Scientist: The target is a DUF2283 domain-containing protein from Bacillus.

Target sequence: MKRKITYDQTIDIGYIYITPSTENVSIKETIELDVNECINVDIDQENRVAGLELFAEEAEVLRHTPVYEDEYSLRLTDQDVLSTYHLSGVEFHFSKPDHQGLIGFKLVDPLK

Starting minibinder: QSAEELAREVLRNGPTREAVRAIGIEFLRLGAEYPEVLPAQGYTIEEYLAMYKRARRDPAAGLEFAEIYLPFKAAVDEYRRRHQ

A model of the two together, with the target as the first chain:
């Protein structure tokens, strides 16, 4: 089962559900990612990331089918990871050193 | 349910995250489709996007967002009528 990803080309807004199960979870809050103002993060009642809302240039990568995905990870492009950012058990991967150009993420085990 | 109906409901009964998102998406779509109307209301598309982002983060801001949407939608409807 694949996670839901949407993109509205008219307004350059896209959305990534972190897993298929996050489509139906109750959202406690929405925050802006500290390092990237074009990424909003929906946080569930258990303080886990449920979904990502992407704006403007960050959303454009969602026009295409992901390169790879499984239960724990998503890779949107073949570009190299040049920076990462961690929030609530998610490691975000970016194609630029300044946390711009989201290209995927991994769900990380806090004990590892 | 239309974004206009949702905005009226927000003003009567308070915002929900679902209503704010639905109103915001339609607001941005209409702003993009009618670039003359949005500036005539005193806002840029960038300002509306910022307001949408804030309303997503703070439910209380959703009331102000609904209040701004309704006059904008009326202006779009008037523009459409005059340019048929």
């Amino acid at each position: 089962m694949k996670r839901k990803i949407t993109y509205d080309q008219t307004i350059d807004i896209g959305y990534i559900y972190i897993t298929p199960s996050t489509e139906n979870v109750s959202i406690k809050e929405t925050i802006e990612l500290d390092v990237n103002e074009c990424i909003n993060v929906d946080i569930d009642q258990e303080n886990r990331v449920a979904g990502l809302e992407l704006f403007a240039e960050e959303a454009e990568v969602l026009r295409h089918t992901p390169v790879y995905e499984d239960e724990y990870s998503l890779r949107l492009t073949d570009q190299d990871v040049l920076s990462t950012y961690h929030l609530s058990g998610v490691e975000f991967h970016f194609s630029k050193p300044d946390h711009q150009g989201l290209i995927g993420f991994k769900l990380v085990d806090p004990l590892k | 349910q239309s974004a206009e109906e949702l905005a009226r409901e927000v003003l009567r009964n308070g915002p929900t995250r679902e209503a704010v998102r639905a109103i915001g998406i339609e607001f941005l779509r209409l702003g993009a489709e009618y670039p003359e109307v949005l500036p005539a209301q005193g806002y840029t598309i960038e300002e509306y996007l910022a307001m949408y982002k804030r309303a997503r983060r703070d439910p209380a801001a959703g009331l102000e967002f609904a209040e701004i949407y309704l006059p904008f939608k009326a202006a779009v409807d008037e523009y459409r009528r005059r340019h048929q």

Every structure and outcome here is a computed prediction, not a laboratory measurement.

Should I expect Arg21Pro, in the binder's helix 2, to boost binding?

Colleague: No, expect little change. Arg21 only grazes the target's Tyr15, Tyr17 and Glu53, and proline makes no lasting contact, so there may be little to lose. The starting design remains the parent, the best design so far, on which the next variant is built.

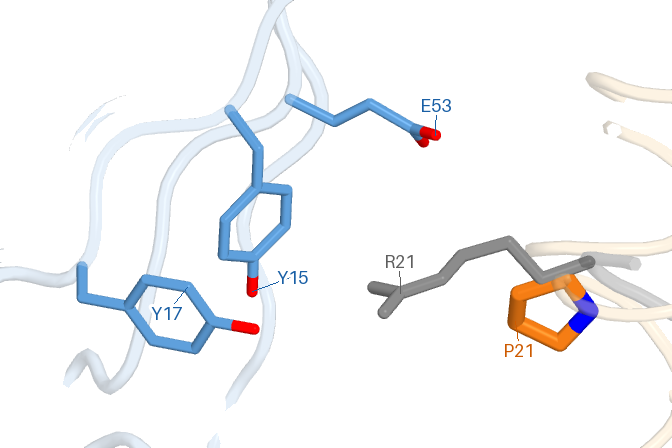
Arg21Pro, with the old side chain gray, the new one orange, and target Tyr15, Tyr17 and Glu53 blue. In every panel, a dashed line is a polar contact in that particular model; the description keeps to bonds found in a majority of the models.

Scientist: How should Lys53Asn + Arg57Ser, in helix 4, rank against the parent?

Colleague: Far below it in predicted binding. Lys53 hydrogen-bonds to the backbone of target Glu37 and lies against target Phe55, while Arg57 rests on target Thr30. Shorter side chains may not span those gaps, but the variant cannot be placed reliably, so its contacts are unknown.

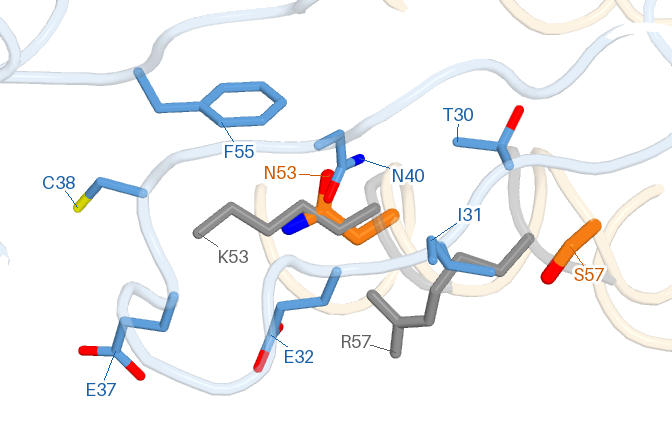
Lys53Asn + Arg57Ser overlaid on the parent's pose, near target Thr30, Glu37 and Phe55.

Scientist: Is Leu28Ile + Leu49Val a weaker or stronger partner for the target?

Colleague: Much weaker, the prediction suggests. Leu28 in helix 2 touches target Ile11, and Leu49 in helix 4 touches target Phe55. The replacements are still hydrophobic, but branch close to the backbone, which could strain the helices or spoil the fit. No dependable binding geometry emerges to test that idea.

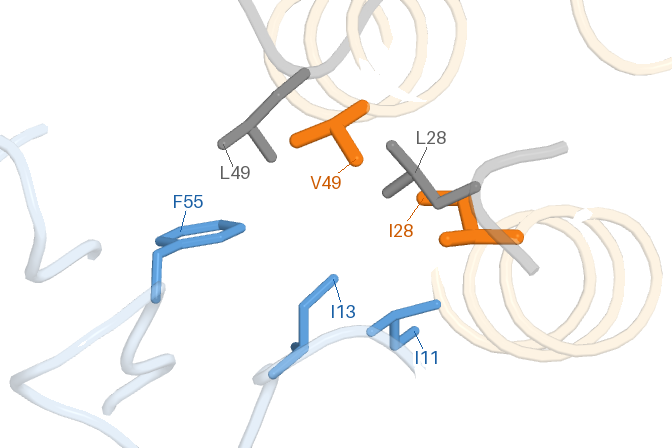
Leu28Ile + Leu49Val with target Ile11, Ile13 and Phe55.

Scientist: Is Lys53Gly + Arg57Gln likely to gain or lose affinity?

Colleague: It is predicted to lose a great deal, and its placement is uncertain. Glycine has no side chain to reach target Glu37 or Phe55 and tends to loosen a helix, though this pair cannot separate its effect from the glutamine's.

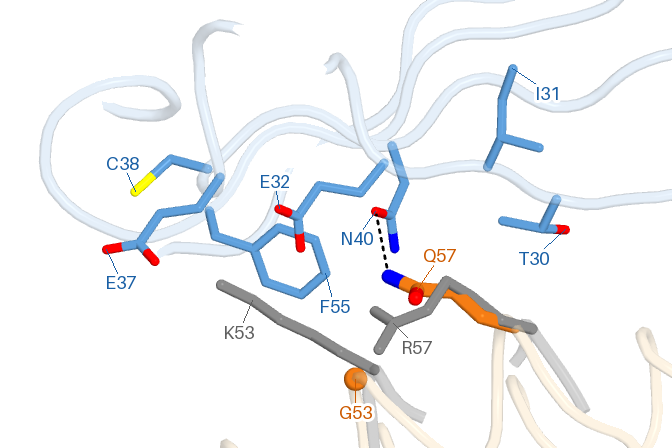
Lys53Gly + Arg57Gln with target Thr30, Glu37 and Phe55.

Scientist: Might Arg17Pro, in helix 2, bind more poorly?

Colleague: No, it is expected to bind better, and becomes the parent. Arg17 touches target Ile27 and Glu29 and hydrogen-bonds to target Thr30 and the Lys28 backbone. Proline keeps only the Ile27 contact, so these contacts don't explain the gain. Its rigid ring may steady the start of the helix.

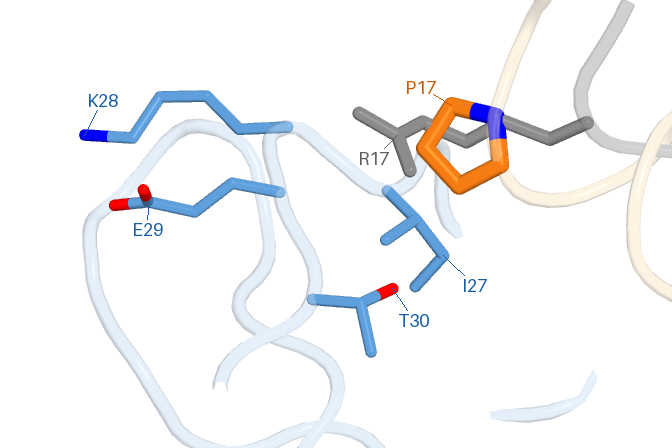
Arg17Pro beside target Ile27, Lys28, Glu29 and Thr30.

Scientist: Should I expect a boost from Leu28Met + Lys53Ile?

Colleague: No, predicted binding holds level, and the parent stays. Methionine takes over against target Ile11 and isoleucine against target Phe55, suggesting that nonpolar packing suffices at both. Elsewhere, binder Tyr52 reaches target Ile13, binder Leu49 leaves Phe55, and binder Arg57 trades target Ile31 for hydrogen bonds to target Asn40 and the Glu37 backbone.

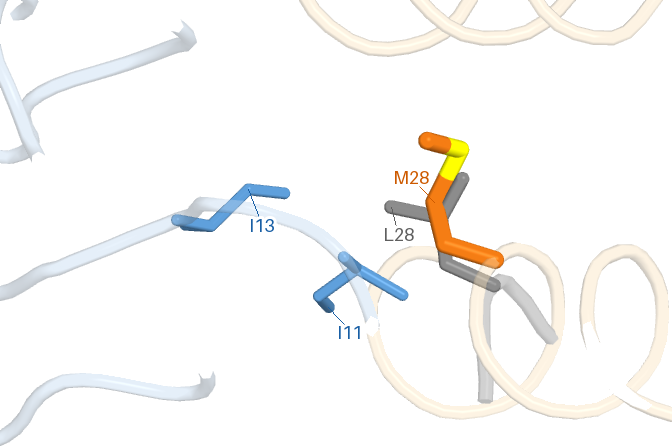
Leu28Met beside target Ile11 and Ile13.

Scientist: Where should Arg21Val + Arg56Leu rank?

Colleague: Far below the parent, as modelled. In this parent, Arg21 lies against target Tyr15 and hydrogen-bonds to target Tyr17. Arg56, in helix 4, touches and hydrogen-bonds to target Thr30 and forms salt bridges with target Asp42 and Glu53. Neither replacement can supply that polar chemistry, which may be why the variant finds no convincing position.

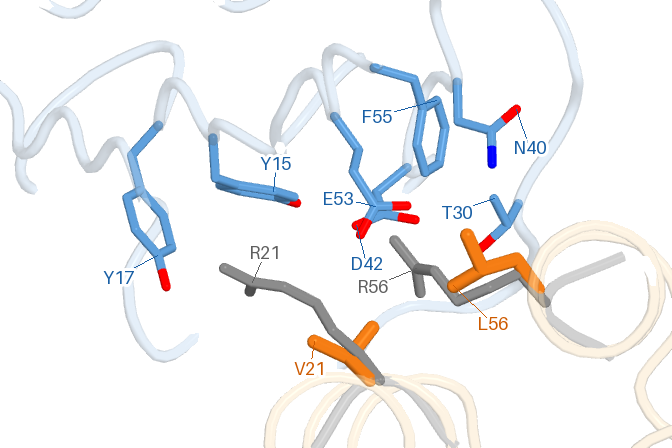
Arg21Val + Arg56Leu overlaid on the parent's pose, near target Tyr15, Tyr17, Asp42 and Glu53.

Scientist: Does Arg57Gln alone make a weaker or stronger partner?

Colleague: Apparently neither, going by the prediction, so it isn't kept. Contact with target Ile31 and a salt bridge to target Glu32 give way to a hydrogen bond with target Asn40, which may compensate. That casts suspicion on glycine in Lys53Gly + Arg57Gln, although the parent has since changed.

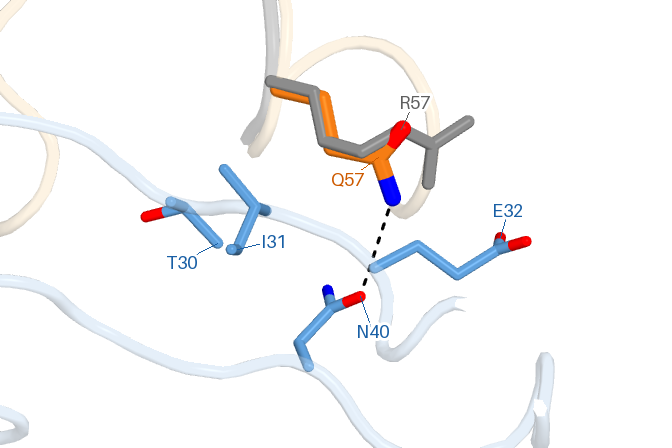
Arg57Gln with target Ile31, Glu32 and Asn40.

Scientist: Assess whether Arg56Leu alone gains or loses affinity.

Colleague: A loss is predicted. Leucine still touches target Thr30, but gives up the hydrogen bond and the salt bridges to target Asp42 and Glu53. Binder Arg21 switches from target Tyr17 to Asp42, apparently without making up the difference, and binder Arg57 loses target Ile31.

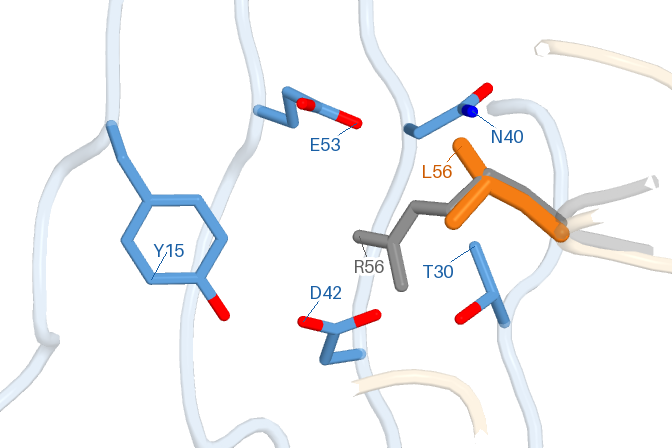
Arg56Leu facing target Thr30, Asp42 and Glu53.

Scientist: Might Pro39Ala + Ile45Arg bind more poorly?

Colleague: No, better binding is expected, and both edits join the parent. Position 39, in helix 3, has no stable target contact either way, though alanine generally suits a helix better. In helix 4, Arg45 hydrogen-bonds to the backbone of target Thr10, whereas isoleucine has no lasting partner. Either edit could be responsible.

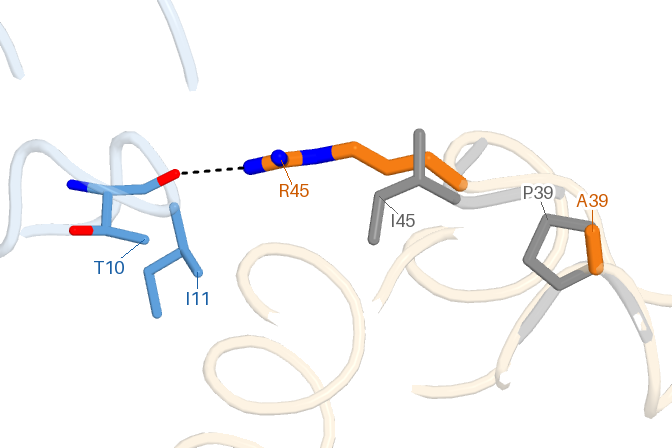
Pro39Ala + Ile45Arg with target Thr10 and Ile11.

Scientist: Should Arg56Tyr + Arg57His boost binding?

Colleague: No, expect a steep decline. The rings still touch target Thr30 and Ile31, and tyrosine hydrogen-bonds to target Glu53. But the salt bridges to target Asp42, Glu53 and Glu32 vanish, as does binder Arg21's bond to target Tyr17. Largely neutral rings probably match these acids poorly.

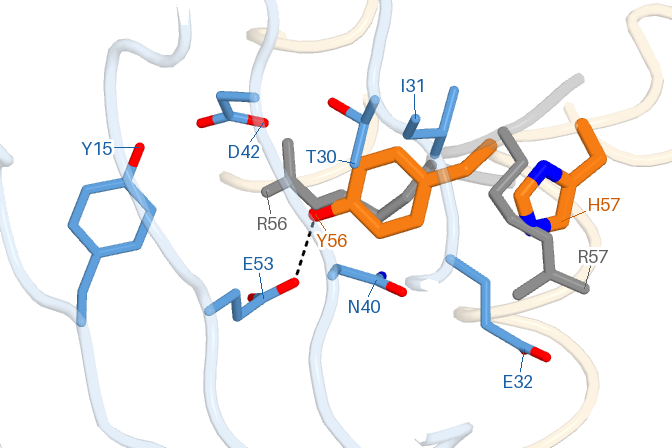
Arg56Tyr + Arg57His with target Thr30, Ile31, Glu32, Asp42 and Glu53.

Scientist: How should Leu28Val rank against the parent?

Colleague: Below it in predicted binding. Both side chains touch target Ile11, so no lost contact accounts for this. Valine is shorter and less suited to helices than leucine or methionine, so looser packing or a less stable helix is plausible.

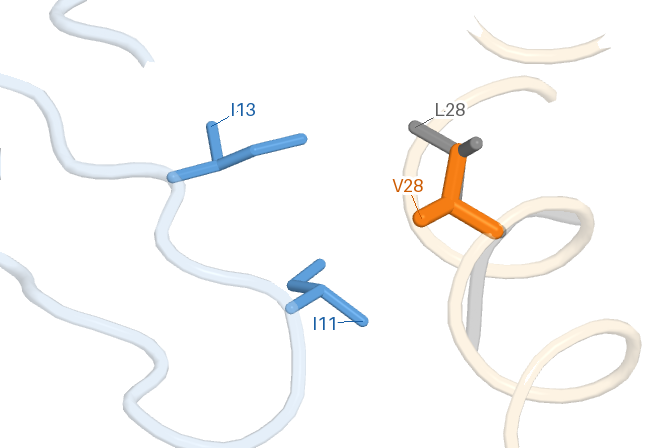
Leu28Val beside target Ile11 and Ile13.

Scientist: Is Arg45Pro a weaker or stronger partner?

Colleague: Neither, as modelled, so Arg45 stays. The hydrogen bond to target Thr10 disappears with nothing in its place. The gain from Pro39Ala + Ile45Arg may therefore owe more to Ala39, or to removing Ile45, than to that bond.

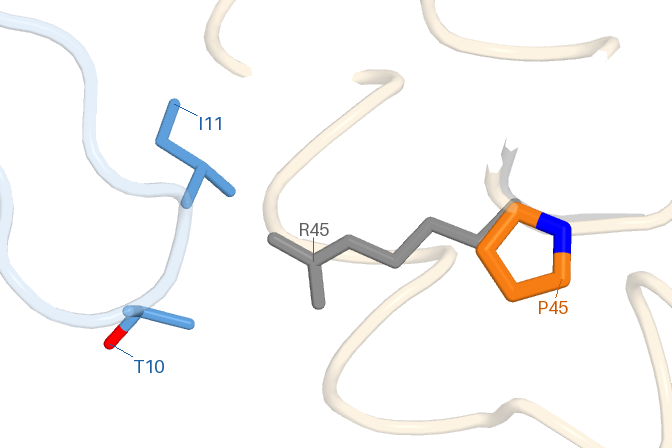
Arg45Pro near target Thr10 and Ile11.

Scientist: Is Arg56Pro likely to gain or lose affinity?

Colleague: It is expected to lose some. Proline keeps touching target Thr30 but drops the backbone hydrogen bond to it and the salt bridges. Binder Arg21 turns from target Tyr15 and Tyr17 toward target Asp42 and Glu53, as if those acids still need a positive partner. Target Ile13 also passes from binder Ile25 to binder Tyr52.

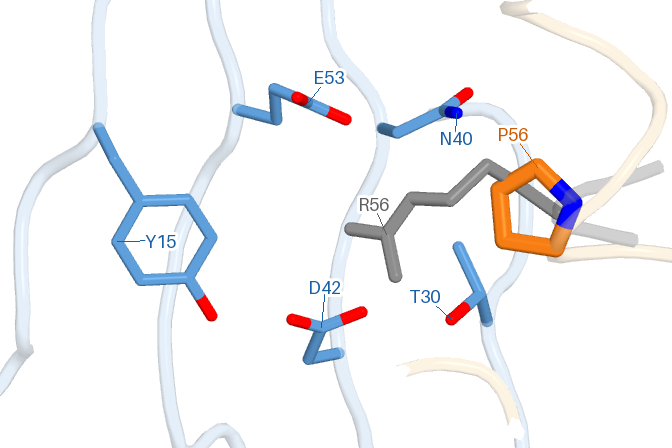
Arg56Pro with target Tyr15, Thr30, Asp42 and Glu53.

Scientist: Might Arg56Lys bind more poorly?

Colleague: Yes, poorer binding is expected. Lysine preserves the salt bridges and the packing against target Thr30, but not the backbone hydrogen bond. Binder Arg21 also loses target Tyr17, and binder Arg29 loses target Ile11. Charge alone seems insufficient, and arginine's broad, flat tip may seat the binder better.

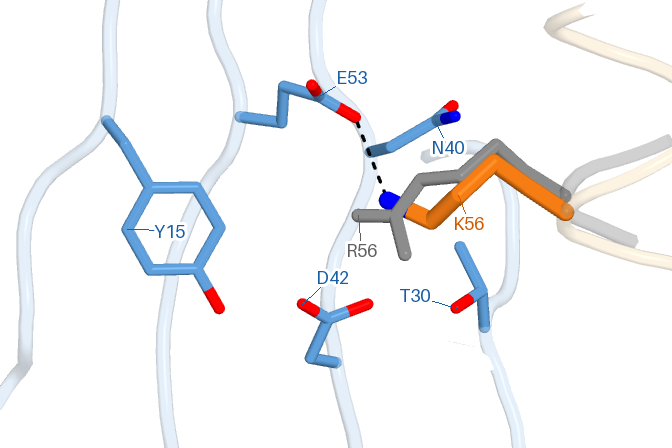
Arg56Lys facing target Thr30, Asp42 and Glu53.

Scientist: Should I expect Ile25Tyr, in helix 2, to boost binding?

Colleague: No, expect about the same, so the parent stands. Tyrosine keeps isoleucine's contacts with target Ile11 and Ile13, and also touches and hydrogen-bonds to target Glu53. There seems to be room for a ring, but the new bond may only repay the cost of displacing water.

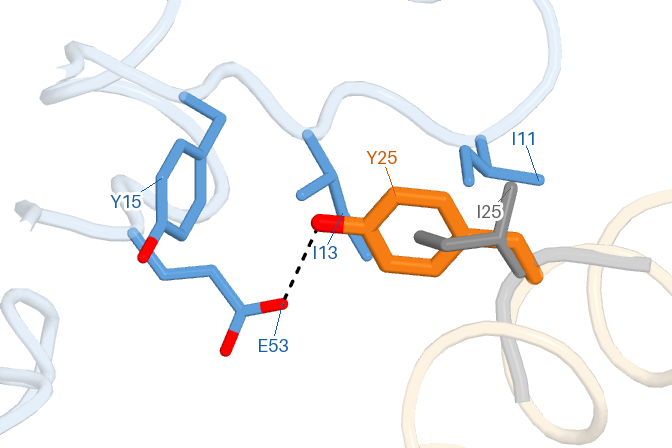
Ile25Tyr with target Ile11, Ile13 and Glu53.

Scientist: Where should Pro17Arg + Lys53Phe rank?

Colleague: Far below the parent in the prediction. Arg17 regains target Glu29 and the Lys28 backbone, but binder Glu18 loses its hold on target Ile27, and binder Arg21 its bond to target Tyr17. Phe53 keeps lysine's contact with target Phe55, while binder Tyr52 gains target Ile13 and binder Arg57 gains target Thr30 and Asn40. Undoing Arg17Pro probably contributes, but phenylalanine may too.

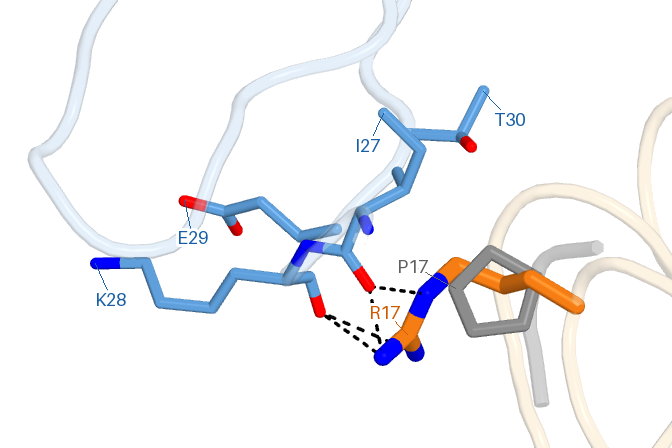
Pro17Arg beside target Ile27, Lys28, Glu29 and Thr30.

Scientist: Does Ala40Gly, in helix 3, make a weaker or stronger partner?

Colleague: Neither is predicted, and alanine stays. Position 40 has no persistent target contact with either residue. Binder Tyr52 picks up target Ile13, without evident benefit.

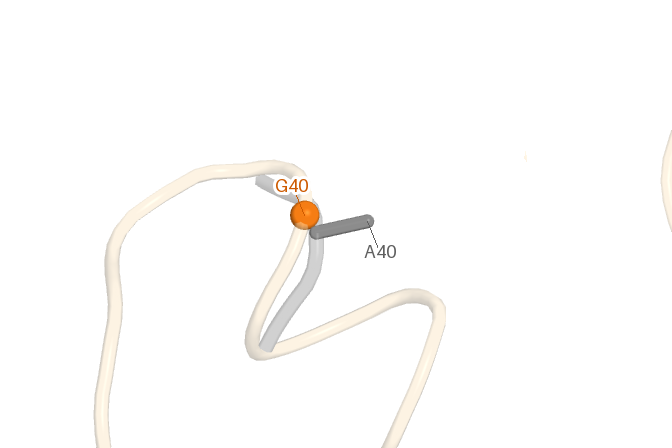
Ala40Gly, with no target residue near enough to draw.

Scientist: Assess whether Tyr52His + Lys53Phe gains or loses affinity.

Colleague: A large loss is predicted. Tyr52, in helix 4, hydrogen-bonds to target Glu53 and lies against both it and target Phe55. The smaller histidine keeps only the bond, while Phe53 still touches Phe55. Lost packing is a plausible cause, but both variants carrying Lys53Phe fare badly, and neither isolates it.

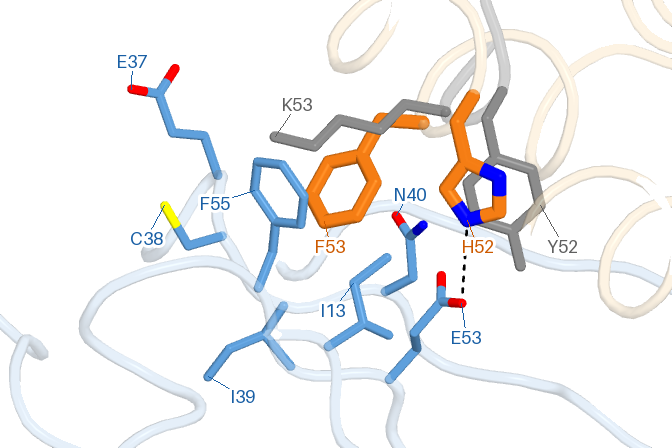
Tyr52His + Lys53Phe with target Glu53 and Phe55.

Scientist: Which design ranks best overall?

Colleague: The one carrying Arg17Pro + Pro39Ala + Ile45Arg. It is predicted to bind far better than the start, with a confidently modelled interface.

Its sequence: QSAEELAREVLRNGPTPEAVRAIGIEFLRLGAEYPEVLAAQGYTREEYLAMYKRARRDPAAGLEFAEIYLPFKAAVDEYRRRHQ

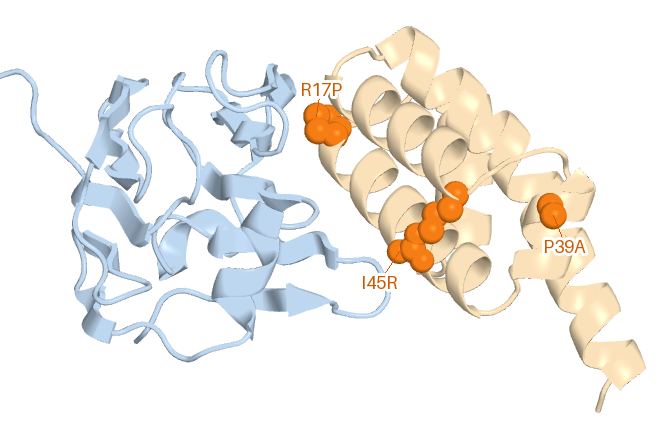
The final complex, with the target pale blue, the binder pale orange, and the side chains of Arg17Pro + Pro39Ala + Ile45Arg as orange spheres.

Scientist: What does this target want from a binder?

Colleague: The predictions favor helices 2 and 4 lying against its strands and neighboring loops. The clearest preference is arginine at binder position 56, meeting target Thr30, Asp42 and Glu53. Leucine, proline and even lysine fall short there.

They also favor nonpolar cover for target Ile11, Ile13 and Phe55. On the binder, that means isoleucine or tyrosine at 25, leucine or perhaps methionine at 28 and, judging only from paired edits, Tyr52 with lysine or isoleucine at 53. Proline is preferred to arginine at 17, beside target Ile27. Binder Glu18, Arg21 and Arg29 add polar links to target Ile27, Tyr17 and Asp8, respectively, while binder positions 40, 45 and 57 tolerate some change.

The designs predicted to bind best avoid valine at 28, the combination of Ile28 and Val49, and shortening 53 and 57 together. Phenylalanine at 53 also deserves caution.